# Mutating a helical minibinder against ribosomal silencing factor RsfS

The site on RsfS from a Chloroflexota bacterium mixes aromatic and aliphatic side chains with acidic groups and exposed loop backbone. A binder must cover the greasy patches without leaving buried polar groups unpaired. Here an 84-residue minibinder was mutated stepwise, each design being built on and compared with the best so far, the current lead. All structures and binding outcomes are predictions, with no measured affinities behind them.

Target sequence: MSTNSELNNSDLLLNANIDIAHNAVDILADRQVSDIVLLDLTELSAFADYFVIGTVDNIRQARAVIDSIQKNLQINGTRIRPEGDPESGWVLMDTQDGLIIHLFSLDTRYHYDLEGLWSHGKEIVRVQ

Starting binder: MDELRALHERWIAAIRAGDLEAASEVLLEQREVAQRLKEEYAAAGLSEEFEREFKEVARVIRGEMVRELLEAARRREERERREQ

Predicted starting complex, target first:
Amino acid sequence: MSTNSELNNSDLLLNANIDIAHNAVDILADRQVSDIVLLDLTELSAFADYFVIGTVDNIRQARAVIDSIQKNLQINGTRIRPEGDPESGWVLMDTQDGLIIHLFSLDTRYHYDLEGLWSHGKEIVRVQ
Amino acid sequence: MDELRALHERWIAAIRAGDLEAASEVLLEQREVAQRLKEEYAAAGLSEEFEREFKEVARVIRGEMVRELLEAARRREERERREQ
């Protein structure tokens, strides 16, 4: 006999909320980000519970997505500071609650197989 | 939290060696250690301290992991270019 709070505490080191991860997918999809993947890492990594990964076509789109995440993703009031930069082809947005959002240019995503490294993670969502 | 940092150094070495299977094994070991530490802090009445300390360690380690994975990808790209 388990409660939701008891199960969450025993399984999650960072207390990430999967509903927020789904909201991030929706924000990316609304901005026409391609090849969006949501990965469940709760059984693999101590340092992240969920990855949301997407491909952007250009720097302008990347900046619009970053803006939309900062404005519309409801987290504990902490402002997300993007790491990396759109010109480099990889931007990371760490919510500090166990959800990490990765934006790649197509070229960088091709050369960096993040899904391959985390292949033991469970794919929850994929949006083409 | 020193044990998590020591394991992170092993992860870095595995990534630099291109040994992704070893890197994955280190991740699983880090998870086991983190869970053990959470339980130890809770038994001492220090759950809030664990949460604060672990989030900071995780933030630092995540940043270093991103840097190392980007560098590994760049090395792979350079190797491919040389072989042309």

Residues belong to the binder unless identified as the target's.

## S47L, A73G and E77M

Together, S47L, A73G and E77M were predicted to be tolerated, without benefit. Position 47 made no lasting contact in either form, Gly73 only grazed target Tyr112, and Met77 lay against target His111 as the glutamate had. The starting binder remained the lead.

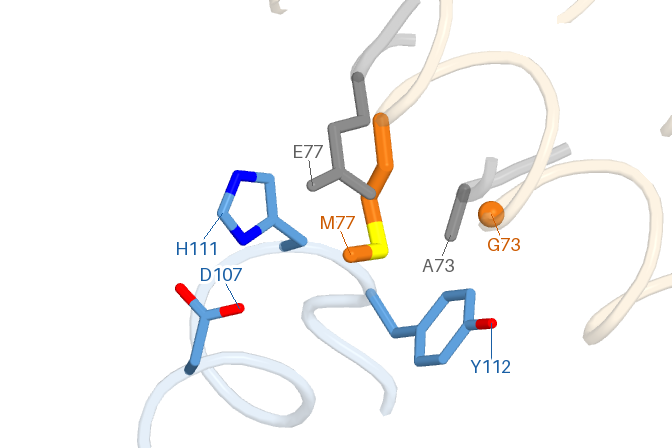
E77M and A73G near target Asp107, His111 and Tyr112, with old side chains gray, new ones orange and target residues blue. Throughout, dashed lines are the polar contacts of just the one model drawn; the text counts only contacts that most of the models share.

## L20K

L20K left computed binding essentially unchanged and was not kept. Lysine preserved the leucine's contact with target Leu117 and added a salt bridge to target Asp113, while Met65 lost target Trp118. The new charge pair may have only repaid the cost of shedding water.

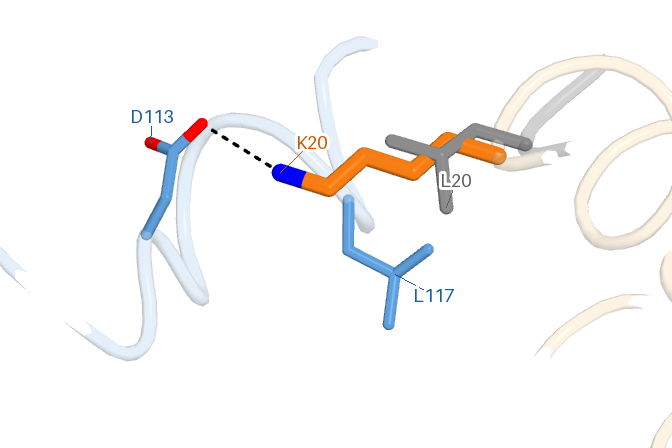
L20K beside target Asp113 and Leu117.

## I61L, E77M and E80D

With I61L, E77M and E80D, predicted affinity increased. Asp80 hydrogen-bonded to target His111, which Glu80 had hardly contacted, and Met77 stayed against that ring. Leu61 remained on target Phe47, now joined by Met65. The hydrogen bond plausibly contributed, although no mutation was isolated. All three were carried forward.

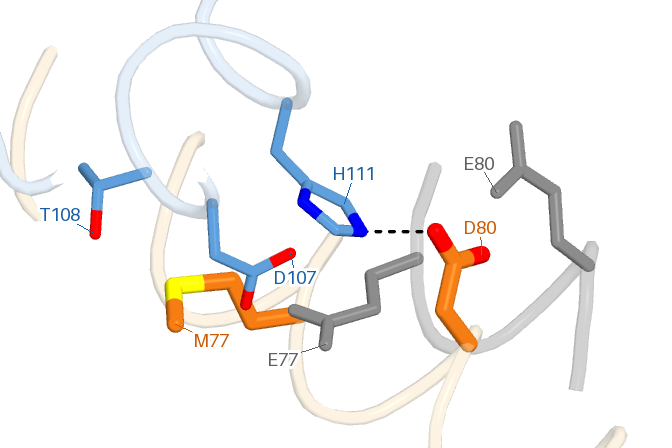
E77M and E80D near target Asp107, Thr108 and His111.

## F54I, A58I and V66E

The combination of F54I, A58I and V66E was predicted to impair binding and was dropped. Phe54 had nestled among target Leu13, Leu14, Ala46 and Phe47. Ile54 held none of these contacts, and although Ile58 reached target Ala46, the binder shifted. Glu66 also brought negative charge close to target Asp94, so both lost packing and repulsion may have mattered.

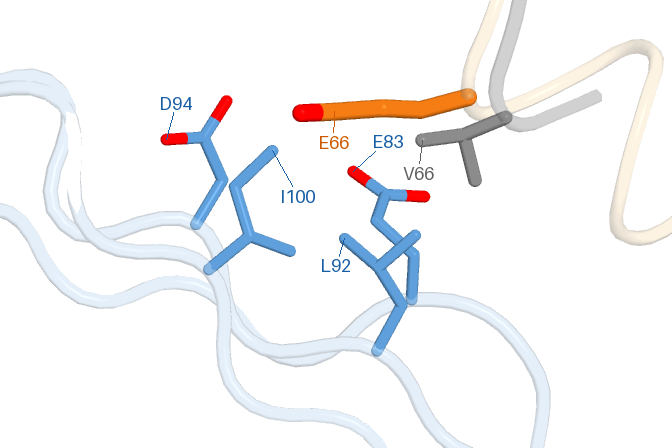
V66E among target Glu83, Leu92, Asp94 and Ile100.

## L20K, V66L and A73G

For L20K, V66L and A73G, computed binding went up, and all three entered the current lead. Val66 had contacted only target Leu92, whereas Leu66 extended across the target's strands to Asp94 and Ile100, and Leu70 gained contacts nearby. Lys20 hydrogen-bonded to the backbone of target Tyr112 and Asp113, while Gly73 largely gave up target Tyr112. Fuller coverage by Leu66 is a reasonable explanation, since the other mutations had appeared in neutral designs, but it was not tested alone.

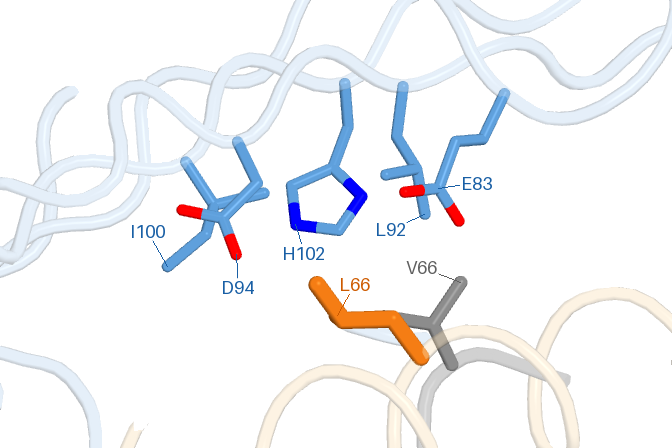
V66L with target Leu92, Asp94, Ile100 and His102.

## F54E, A58N and L66M

A design carrying F54E, A58N and L66M was predicted to be severely damaging and was discarded. Glu54 abandoned the phenylalanine's hydrophobic cluster, a poor setting for a carboxylate, and Met66 retained only target Leu92. The binder shifted, and a new hydrogen bond from Asn58 to the backbone of target Ala46 apparently could not compensate.

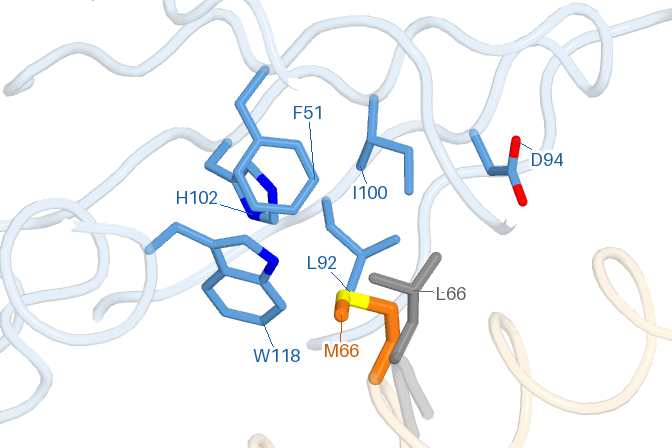
L66M near target Leu92, Asp94, Ile100 and Trp118.

## R62A

R62A sharply decreased predicted affinity. Arg62 had formed a salt bridge with target Asp94, hydrogen-bonded to the target's Gln96 and Phe47 backbone, and rested against target Phe47 and Ile100. Alanine merely brushed target Phe47. This single mutation showed the importance of arginine, whose long stem and charged tip seem to suit both the nonpolar and acidic parts of this patch. Arg62 was retained.

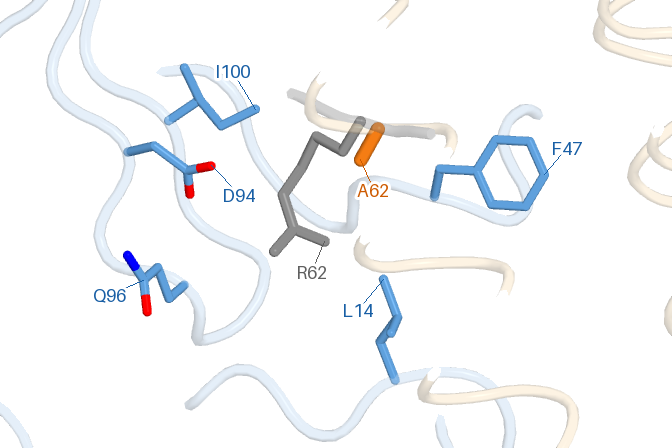
R62A facing target Phe47, Asp94, Gln96 and Ile100.

## L27F, K38N and R62Q

L27F, K38N and R62Q were expected to hurt binding greatly and were not adopted. The binder could not be placed reliably, so its new contacts are unknown. In the current lead, Leu27 touched target Trp118, Lys38 bonded to the backbone of target Leu12, and Arg62 paired with target Asp94. Losing that charge pair is one possible cause.

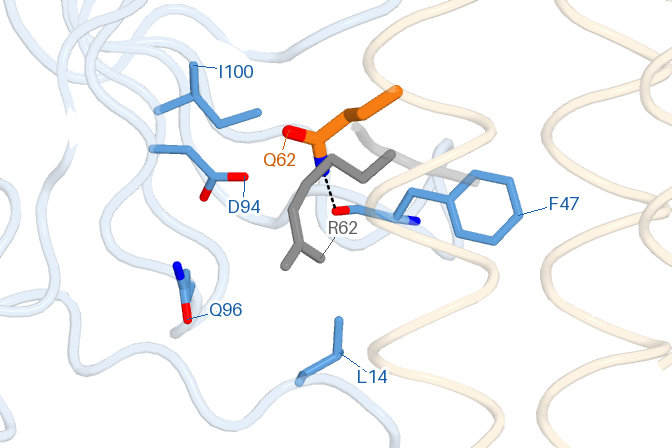
R62Q with target Phe47, Asp94, Gln96 and Ile100.

## L28Q, F54M and A72S

After L28Q, F54M and A72S, computed binding went down, leaving the current lead in place. Each mutation loosened a nonpolar contact: Gln28 scarcely reached target Leu44, Ser72 let go of target Tyr112, and Met54 kept only a glancing contact with target Leu13. Methionine's withdrawal suggests that position 54 needs the ring's shape as well as hydrophobicity.

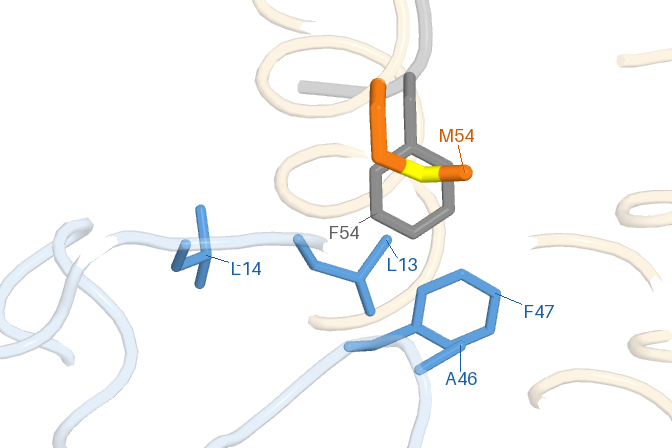
F54M beside target Leu13, Leu14, Ala46 and Phe47.

## R31L, L61I and A72V

R31L, L61I and A72V made little difference to predicted affinity and were set aside. Leu31 lost the arginine's hydrogen bond to the backbone of target Thr42 but lay along target Glu43, Leu44 and Ala46, perhaps an even trade. Ile61 and Val72 kept their predecessors' partners, target Phe47 and Tyr112.

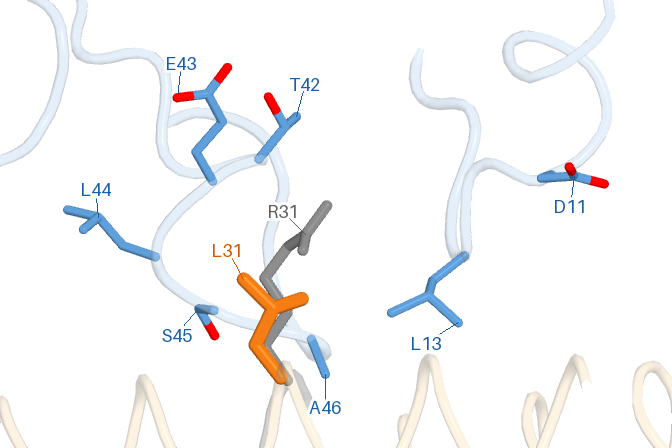
R31L along target residues Thr42 to Ala46.

## R62A, L70A and R76I

Combining R62A, L70A and R76I was predicted to impair binding severely, and no trustworthy placement emerged. Besides Arg62, the design removed Leu70, which had covered target Glu83, Gly84, Trp90 and Leu92, and Arg76, which had bonded to the backbone of target His111. R62A alone had been very damaging, so the other two could not be judged. None was kept.

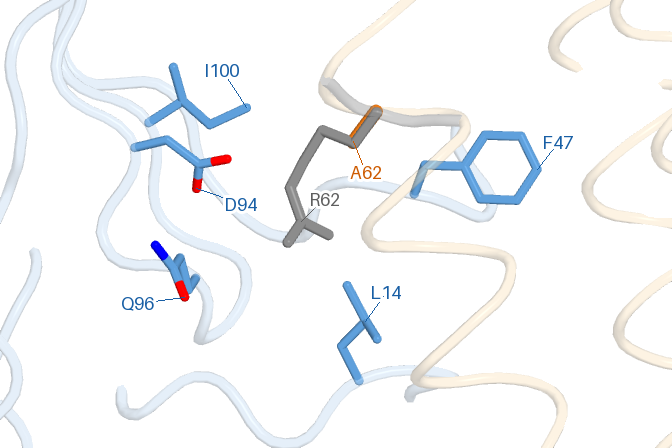
R62A near target Leu14, Phe47, Asp94 and Gln96.

## L27A, R31L and R76K

L27A, R31L and R76K were predicted to be advantageous and became part of the current lead. Ala27 still touched target Trp118, and Leu31 lined the target loop from Glu43 to Ala46. Lys76 gave up the arginine's backbone hydrogen bond but contacted both target His111 and Tyr112. Lys20, Lys38 and Met77 also gained packing, which may have outweighed the hydrogen bonds lost across the interface. No single mutation could be credited.

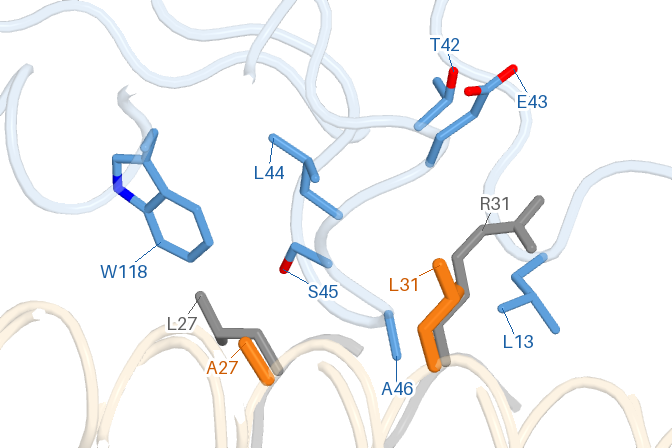
R31L and L27A with target Glu43, Leu44, Ala46 and Trp118.

## K38F, G73W and K76N

With K38F, G73W and K76N, computed binding fell steeply, and the design was rejected. Lys38 had donated hydrogen bonds to the backbone of target Ser10, Asp11 and Leu12; a phenyl ring cannot do so, and Phe38 found no stable partner. The shorter Asn76 only skimmed target Tyr112. Trp73 made broad new contacts, including target Trp90 and Tyr112, but these did not rescue the design.

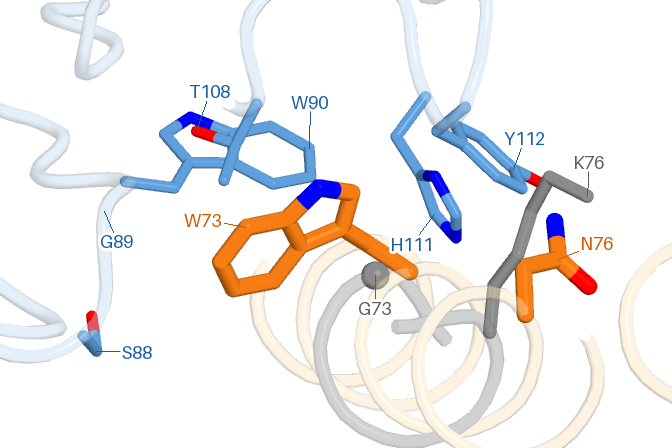
G73W and K76N near target Trp90, Thr108, His111 and Tyr112.

## D80Y

D80Y was predicted to improve binding and was carried forward. Like aspartate, tyrosine hydrogen-bonded to target His111, but it also pressed against that residue, which probably explains the gain. Elsewhere, Ser24 recovered a hydrogen bond to the backbone of target Leu117.

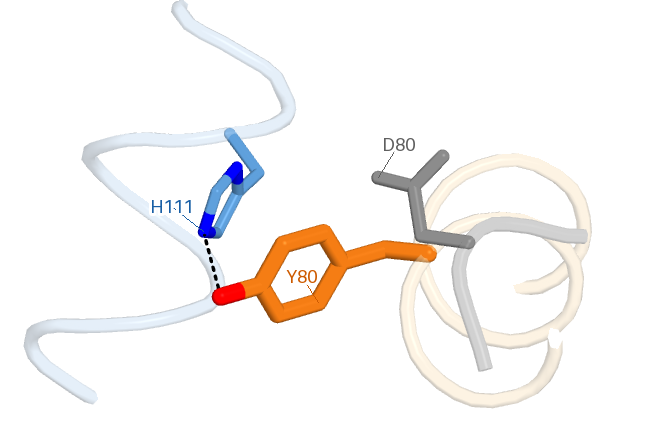
D80Y beside target His111.

## L31P

L31P decreased predicted affinity, so leucine stayed. Proline kept target Glu43, Leu44 and Ser45 but lost target Ala46, and Lys38 and Phe50 both parted from target Leu13. Lacking a backbone amide hydrogen, proline may have distorted the binder's second helix.

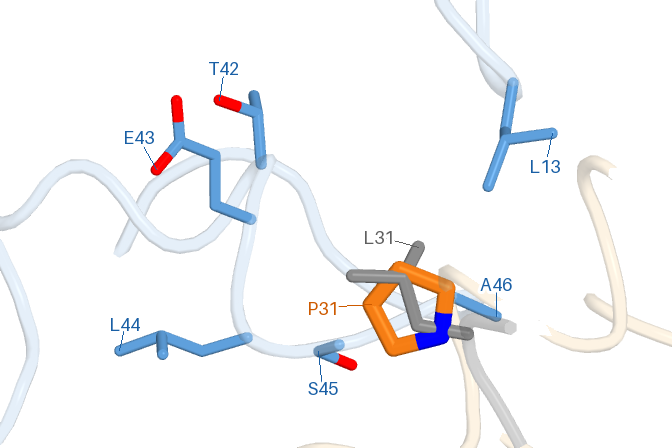
L31P with target Leu13 and Thr42 to Ala46.

## A23G, E51R and L69A

The set A23G, E51R and L69A was expected to hurt binding badly and was not retained. Leu69 had bridged target Trp90 and Leu114, whereas alanine hardly reached the tryptophan. Ala27 and Ala72 also lost their aromatic partners, target Trp118 and Tyr112. Positions 23 and 51 were peripheral before and after, making a gap at 69 the likeliest cause, though Gly23 could also have weakened its helix.

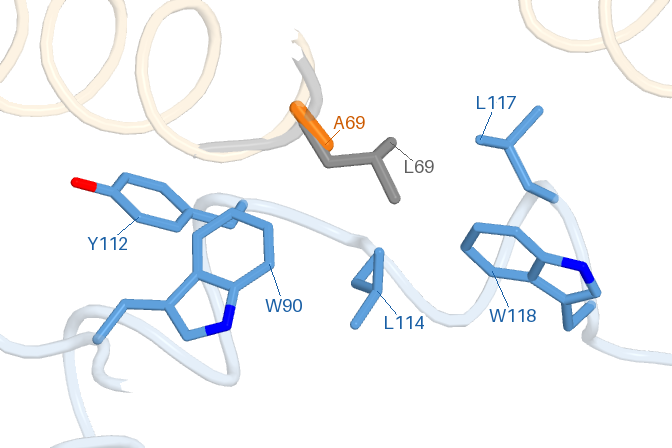
L69A among target Trp90, Tyr112, Leu114, Leu117 and Trp118.

## L31I, L66Y and L69W

L31I, L66Y and L69W were predicted to be highly damaging, and the current lead stood. Ile31 kept the leucine's contacts, Tyr66 added a hydrogen bond to target Asp94, and Trp69 lost target Leu114 but reached target Phe51, His102 and Trp118. These local contacts do not explain the result. The larger rings may have propped the interface apart, since Ile15, Ala27 and Lys38 all lost packing.

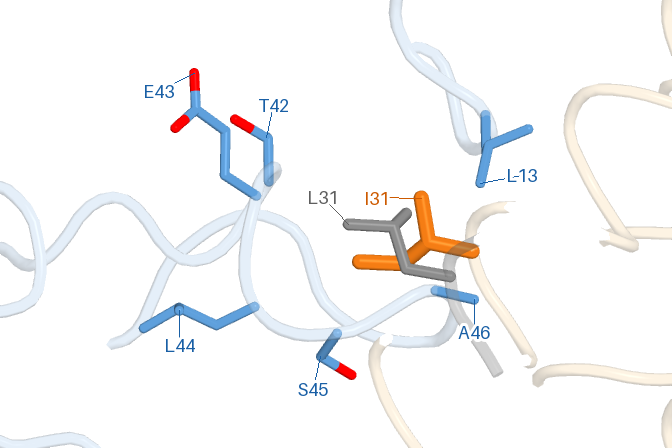
L31I with target Leu13 and Thr42 to Ala46.

## The final design and the target's preferences

The best design overall was the one that introduced D80Y, with predicted binding far stronger than the starting binder's. Its net mutations were L20K, L27A, R31L, I61L, V66L, A73G, R76K, E77M and E80Y.

Final sequence: MDELRALHERWIAAIRAGDKEAASEVALEQLEVAQRLKEEYAAAGLSEEFEREFKEVARVLRGEMLRELLEAGRRKMERYRREQ

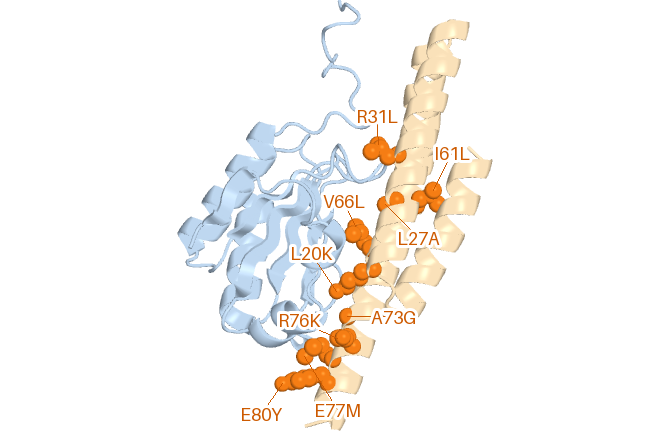
The final complex, with the target pale blue, the binder pale orange and side chains that differ from the start as orange spheres.

The predictions favor an interface carried mainly by the binder's third helix. Single mutations support arginine at 62, paired with target Asp94, and tyrosine at 80, against target His111. Combined mutations point to phenylalanine at 54 for the target's Leu13 and Phe47 cluster, and to leucines at 66 and 69, alongside Leu70, over the surface around target Trp90 and Leu92. On the second helix, the favored design has leucine at 31 along the target's Glu43 loop, and lysines at 20 and 38 donating hydrogen bonds to target backbone.

The predictions argue against removing Arg62 or placing proline at 31. Less certainly, because these mutations came in groups, they disfavor replacing Phe54 or Lys38, setting an acid beside target Asp94, shrinking Leu69, or crowding positions 66 and 69 with large aromatic rings.